Antibody variants against a bacterial PAS domain S-box protein

This site on a bacterial PAS domain S-box protein mixes acidic and basic side chains with exposed backbone and small hydrophobic patches. An antibody covering it has to displace water from polar groups and compensate them, while fitting the nonpolar surface in between. All structures and outcomes described here are computed predictions, and none comes from an experiment.

The target sequence is: MQNELLSEAILDQIADAVIYADRSGDIARWNRASVAMFGFSSEEALGQRLDLIIPEHLRAPHWRGFDAAMSTAVMKLQGRPTLTQALHKSGRKLYVEMTFALVKGDDDNVLGAVAMARDVTERIERERSAARTT

The starting antibody Fv is: VH: QVQLVQSGAEVKKPGASVKVSCKASGYTFTIYKINWMRQAPGQGLEWMGWIHPKVGHAKYADKFQGRVTFTLDTSISTAYMELSRLRSDDTAVYYCARKDQDLNGLDYWGQGTLVTVSS VL: DVVMTQSPLSLPVTLGQPASISCRSSQSLPSSGRPPRLHWYLQKPGQSPQLLIYKVSNRASGVPDRFSGSGSGTDFTLKISRVEAEDVGVYYCMQNTHYPPTFGQGTKLEIK

Predicted structure:
Amino acid sequence: MQNELLSEAILDQIADAVIYADRSGDIARWNRASVAMFGFSSEEALGQRLDLIIPEHLRAPHWRGFDAAMSTAVMKLQGRPTLTQALHKSGRKLYVEMTFALVKGDDDNVLGAVAMARDVTERIERERSAARTT
Amino acid sequence: QVQLVQSGAEVKKPGASVKVSCKASGYTFTIYKINWMRQAPGQGLEWMGWIHPKVGHAKYADKFQGRVTFTLDTSISTAYMELSRLRSDDTAVYYCARKDQDLNGLDYWGQGTLVTVSS
Amino acid sequence: DVVMTQSPLSLPVTLGQPASISCRSSQSLPSSGRPPRLHWYLQKPGQSPQLLIYKVSNRASGVPDRFSGSGSGTDFTLKISRVEAEDVGVYYCMQNTHYPPTFGQGTKLEIK
């Protein structure tokens, strides 16, 4: 019943997907909403690289941005909603809106990065269908 | 200097359990995962799993799932590996090693702990 | 699981001569804007393993420049330009690009 147990419960039960990656880019947090959105269980995702959900053509630019953030302690996209593509376990493409933040330790050293993701696939597909009528 | 010092050699009977300690010094213990490997006599290295000292979360290789437990005492910067229901083919040198997140490699290793399982 | 196959398994070398060790993975280790997590370790007689090369080609701290690593995809190589007596031991490649991490079976380097 300590503050750490409450913090873990809050992170696990937030309605949006929460993904935390350490400095190496390995997944260290994968909440219930992440399981529902991406289809990978916590057991399957923890310890895996973020490549797990990143389409092949987006991996190189993703890792350039991630590695720059780890080395400079500056995340250019921090807090800014960013539309991107992701992969479900089934191979289905997802459109997700993501926000990012650096996670720093007591001495201001970078421990990793956290993302929140919202599935916007239905909205994007609706917008594409509407665009066909012009 | 970064150092990982393991507990001494153990002799066990089949069906027993063993608990190996790995005491870290010279760095901030909570930043780095501790990986566990073993090496049977005359054999290569085998990955057993890791534990994250800050998060407390552990991952176990499928082969050891249900028999191995990783624990921590962060107050003394020490990781533990407990292997239960020992059998003769668990005879090996057991290693702890720190994973550096920038190198992605196991940059510091303990000296190893020989565990002998004999009837 | 990714199987790492080393060649040769035994490598007798004359002092001062070059040595080369091959490591082949059963699956590609892709480099999607990052070097693969393919590492080399040296286990000297009676010692625990020590990190030698990380991420294909980067020397760990204190490792002499006679050691070099290269490769991509499924084929990786460790080279020693001039073998010294202190280089004796067992060399392991290890991948941590794919889960779970896996080691090669080892290459024993000896001075003949």

Numbering runs sequentially along each chain. Antibody residues are marked heavy or light, and unmarked residues belong to the target. Each mutant is made from, and compared with, the parent sequence, meaning the best design so far.

According to the prediction, heavy D102Y + heavy N104T + light R34S makes the binder far worse at holding the target. In the parent sequence, heavy D102 in CDR-H3 forms a salt bridge with R23, and heavy N104 grazes S24. Light R34 in CDR-L1 pairs with D67, lies against W63 and hydrogen-bonds to the S24 backbone. The mutant cannot be placed reliably, so the lost charge pairs are only a plausible cause.

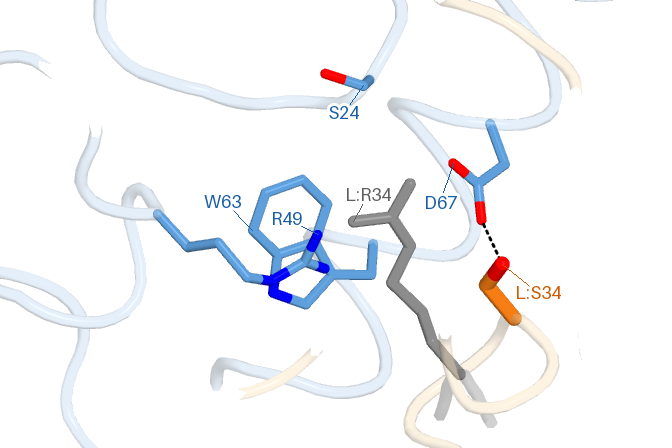
Light R34S is shown near S24, R49, W63 and D67, with the old side chain gray, the new one orange and target residues blue. The close-ups each come from a single predicted structure, whose polar contacts are dashed; some don't hold up in repeat predictions, and the text doesn't count them.

Should heavy H52Y be made, recognition of the target is predicted to improve. The histidine in CDR-H2 has no consistent partner, whereas tyrosine hydrogen-bonds to D22 and rests on A28, which heavy V55 now also meets. The longer aromatic side chain probably spans a gap that histidine leaves open. This edit is carried forward.

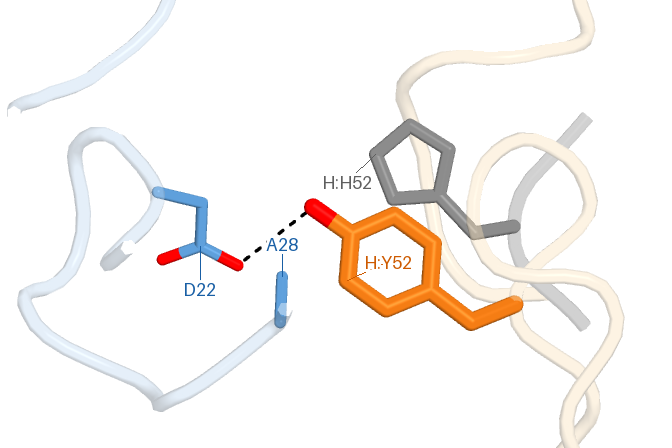
Heavy H52Y is shown with D22 and A28.

With heavy Y52S + light R34N + light T97N in place, predicted binding falls sharply. The edits remove the tyrosine that reaches D22 and A28 and the arginine that pairs with D67, while light T97 in CDR-L3 only brushes R49. No dependable complex emerges, and although the shorter replacements may fail to reach their partners, no single edit can be blamed.

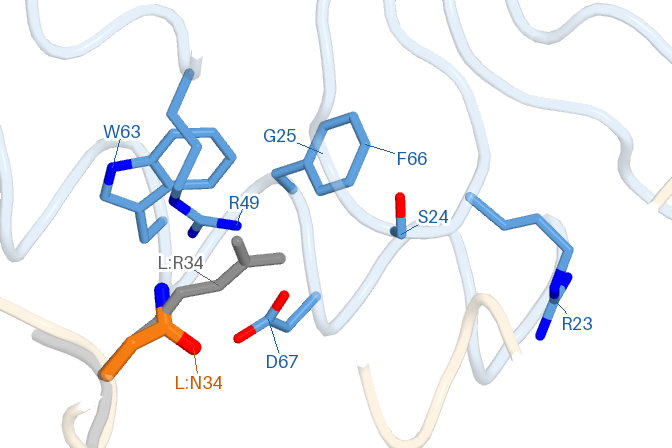
Light R34N is shown with S24, W63 and D67.

Under heavy V55T + light S32N, the computed affinity moves downward. Heavy V55 rests on A28, but threonine lies against R29 instead. Light N32 stays beside R59 and hydrogen-bonds to D51, where serine bonds to E56. Elsewhere, the salt bridge from heavy K33 to D26 and the bond from heavy Y52 to D22 disappear, which may explain the decline. The parent sequence stands.

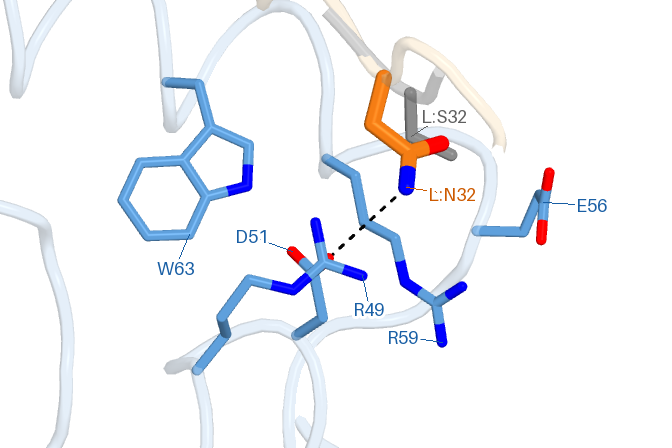
Light S32N is shown with D51, E56 and R59.

Heavy I31Y + heavy K54E + light R34V makes the binder better at holding the target, according to the prediction. In CDR-H1, heavy Y31 settles against L111, which isoleucine hardly reaches. Heavy position 54 only skims R29 before and after, though glutamate should suit that positive neighbor better. Light V34 keeps contact with W63 but gives up the bonds to S24 and D67, while heavy K99 gains a hydrogen bond to S24. The heavy edits may outweigh a loss in the light chain, and all three are carried forward.

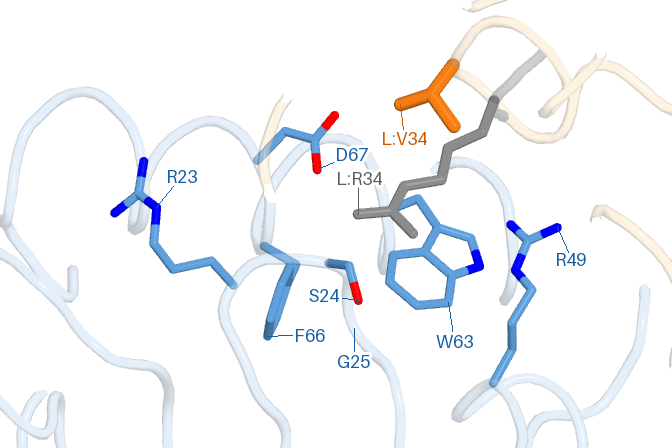
Light R34V is shown with S24, W63 and D67.

Should heavy E54K be made alone, recognition is expected to deteriorate. Glutamate sits loosely by R29, and the restored lysine loosely by L111. Heavy K99 loses its bond to S24, although heavy K59 gains one to the L46 backbone. Such faint contacts at the edited position explain little, but the charge near R29 may matter. The parent sequence keeps glutamate.

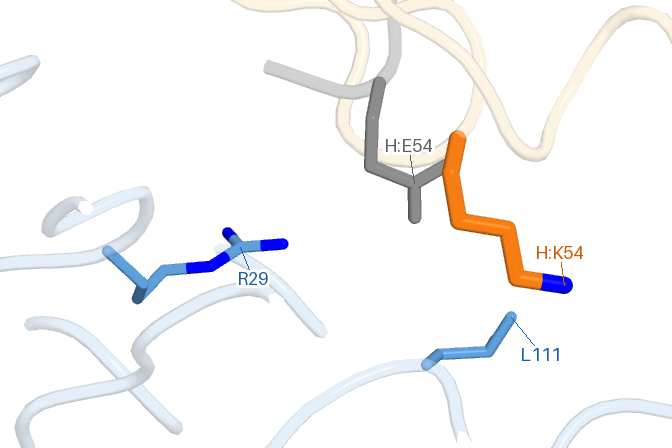
Heavy E54K is shown with R29 and L111.

With heavy K33Y + heavy E54K + heavy H57Y in place, modelled binding rises. Heavy Y33 trades the lysine's salt bridge with D26 for packing and a hydrogen bond at D22. Heavy Y57 covers A28 and L46, where histidine meets E43 and L46, and heavy K54 leaves R29 to lean on L111. Heavy K59 gains a bond to the L46 backbone, while heavy Y52 stops packing against D22, heavy V55 leaves A28 and heavy K99 loses its S24 bond.

Since heavy E54K alone is unfavorable, the tyrosines probably supply the gain, though their shares cannot be separated. This mutant becomes the parent sequence.

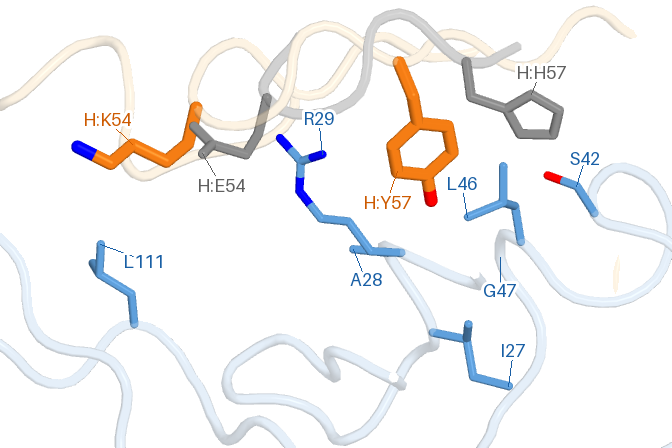
Heavy H57Y and heavy E54K are shown with A28, R29, L46 and L111.

Under heavy T28V, the predicted affinity does not move appreciably. Threonine and valine alike just graze D107 from CDR-H1, suggesting that the hydroxyl contributes little. A salt bridge from heavy K59 to E43 is lost without evident cost. The edit is not kept.

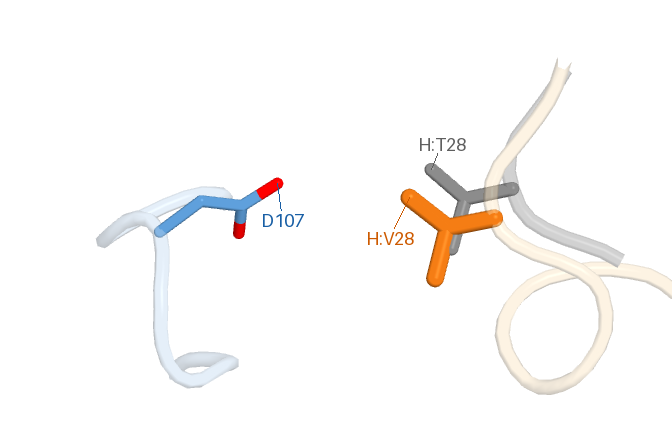
Heavy T28V is shown with D107.

According to the prediction, heavy Y31R + light S32F leaves the binder much less able to hold the target. In the parent sequence, heavy Y31 hydrogen-bonds to D107 and lies across D107, N109 and L111, while light S32 sits at the fringe of D51, A60 and W63. The mutant has no trustworthy placement. Arginine may be a poor substitute for the flat ring, or phenylalanine may crowd its neighbors.

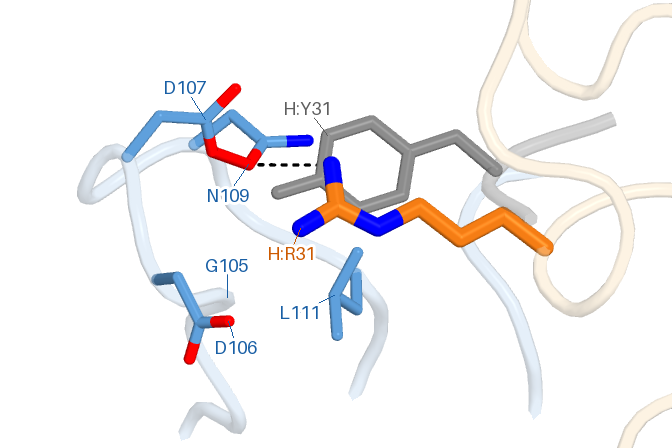
Heavy Y31R is shown with D107, N109 and L111.

Should heavy Q101H + light V34D + light R37S be made, recognition is predicted to deteriorate severely. Heavy Q101 normally fits against D22 and R23 and bonds to the R23 backbone. Light R37 bonds to the S24 backbone and pairs with D26, despite lying against the like-charged R49. Light V34 is only loosely near R49 and D67. With no reliable structure for the mutant, lost polar bonds and repulsion between the new aspartate and D67 remain conjectures.

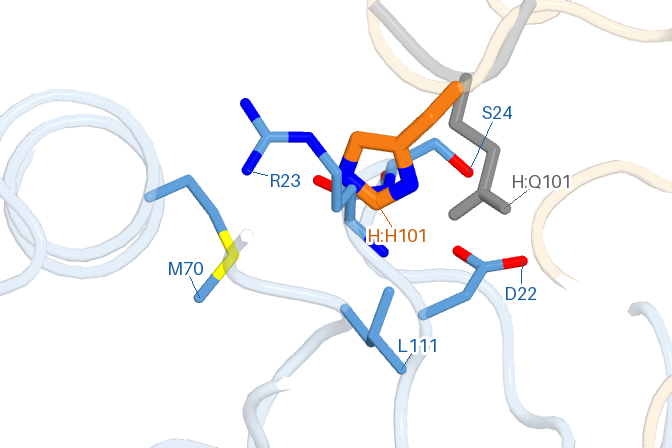
Heavy Q101H is laid onto the pose of the parent sequence, beside D22, R23 and S24.

With heavy T28S in place, computed binding stays about level. Serine gives up threonine's marginal touch on D107, and heavy Y31 no longer presses on that residue. Heavy position 28 again appears peripheral, and the parent sequence is unchanged.

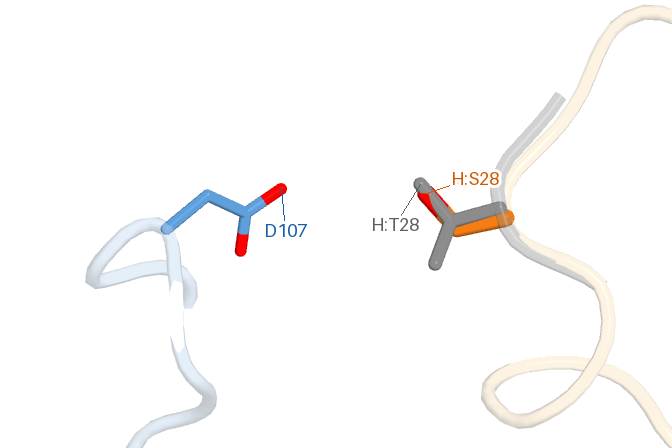
Heavy T28S is shown with D107.

Under heavy Q101P + light S32N, the expected affinity moves downward. Proline still meets R23 but loses glutamine's contact with D22 and its bond to the R23 backbone, for which proline has no donor. Light N32 turns a loose contact with D51 into a hydrogen bond, while heavy K54 leaves L111 and heavy K59 loses its bridge to E43. Both mutants carrying light S32N decline, so proline cannot take all the blame on this evidence.

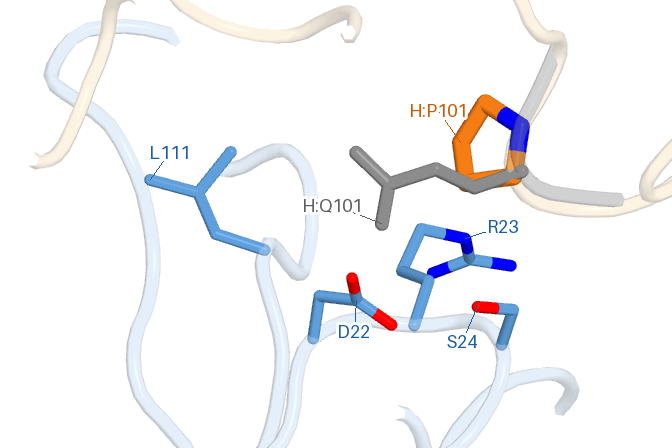
Heavy Q101P is shown with D22, R23 and S24.

Heavy Q101V + light S32K + light R37K is predicted to make the binder far worse at holding the target. No credible bound arrangement is found, so the new contacts are unknown. Valine cannot reproduce glutamine's bond to the R23 backbone, and light K32 adds length and charge near D51, A60 and W63. Light K37 remains positive but lacks the branched tip that may let arginine engage S24 and D26 together.

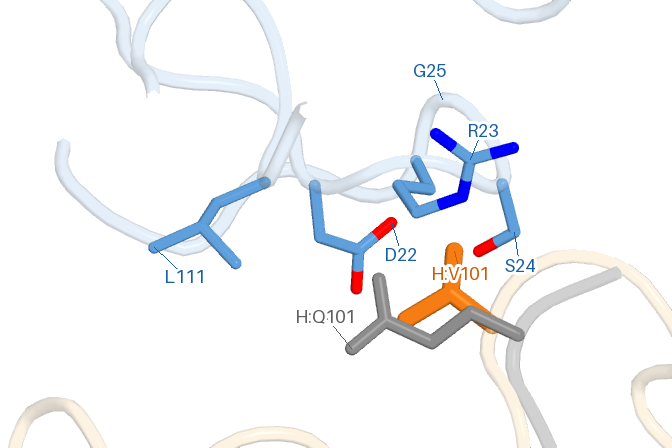
Heavy Q101V is laid onto the pose of the parent sequence, beside D22, R23 and S24.

Should heavy D102E + heavy N104H + light S32Q be made, modelled recognition deteriorates greatly. Heavy D102 pairs with R23 in the parent sequence, while heavy N104 and light S32 make only glancing contacts. Every replacement is larger, so crowding is possible even with the acidic charge preserved, but the complex is too uncertain to show it.

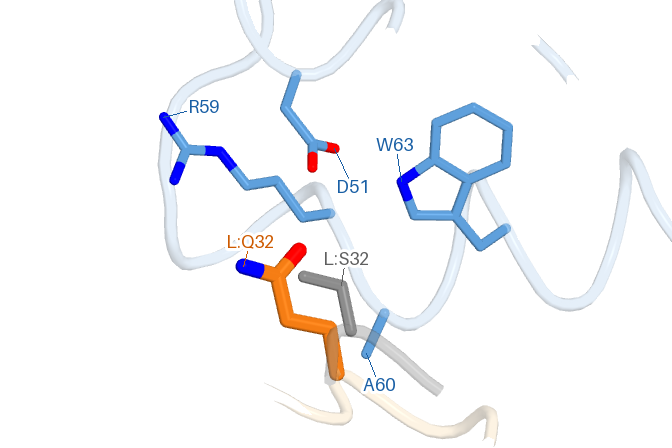
Light S32Q is shown with D51, R59, A60 and W63.

With light V34R + light Y99L in place, predicted binding rises. Where valine scarcely reaches R49 and D67, arginine restores the D67 salt bridge, the S24 backbone bond and the packing against W63. In CDR-L3, leucine nestles against G47 and Q48, whereas tyrosine only brushes Q48. Heavy K59 loses its bridge to E43. Either edit may contribute to the gain, and both are kept.

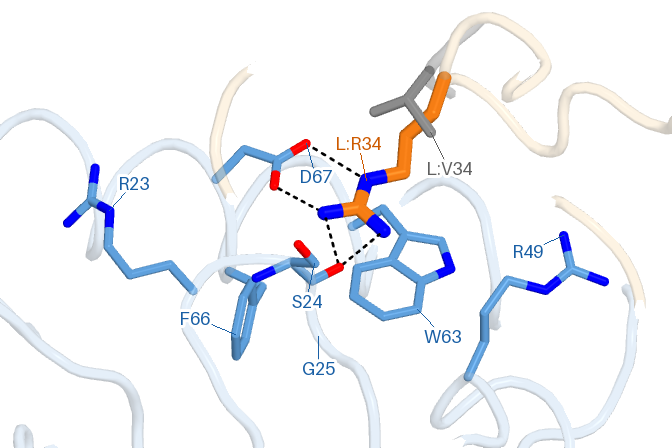
Light V34R is shown with S24, W63 and D67.

This mutant is the best of the series and is predicted to bind far better than the start. It differs from the start by heavy I31Y + heavy K33Y + heavy H52Y + heavy H57Y + light Y99L, and its interface is modelled with confidence.

Its sequence is: VH: QVQLVQSGAEVKKPGASVKVSCKASGYTFTYYYINWMRQAPGQGLEWMGWIYPKVGYAKYADKFQGRVTFTLDTSISTAYMELSRLRSDDTAVYYCARKDQDLNGLDYWGQGTLVTVSS VL: DVVMTQSPLSLPVTLGQPASISCRSSQSLPSSGRPPRLHWYLQKPGQSPQLLIYKVSNRASGVPDRFSGSGSGTDFTLKISRVEAEDVGVYYCMQNTHLPPTFGQGTKLEIK

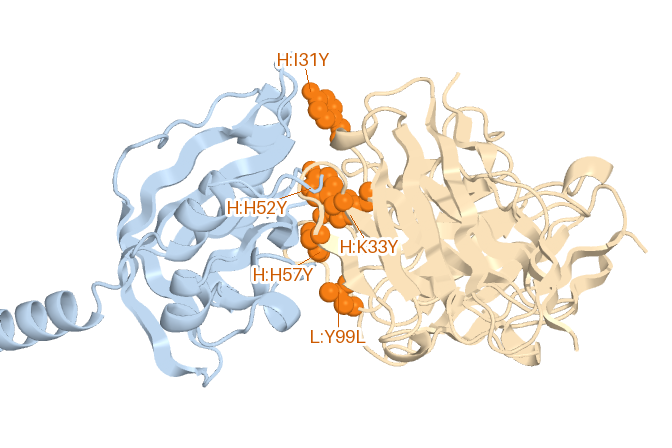
The whole final complex is shown with the target pale blue, the binder pale orange and side chains that differ from the start as orange spheres.

For this target, the predictions favor a polar center around D22 to D26. Heavy D102 supplies an acid for R23, heavy K99 and light R37 supply positive charge for D26, and the amides of heavy Q101 and heavy N104 bond to the R23 backbone and to S24. Light R34 links S24, W63 and D67, although valine there is tolerated in a favorable combination.

Around that center, they favor tyrosines, which can both pack and hydrogen-bond: heavy Y31 at D107 and L111, heavy Y33 at D22, heavy Y52 at A28, and heavy Y57 at A28, L46 and the G47 backbone. Heavy W50 and light L99 add nonpolar cover near G47, and heavy K59 bonds to the backbone of E43 and L46.

Heavy position 28 accepts the small side chains tried. The predictions argue against combinations that replace heavy Q101, heavy D102 or light R37, even with charge conserved, or that enlarge light S32, though none of those edits is tested alone.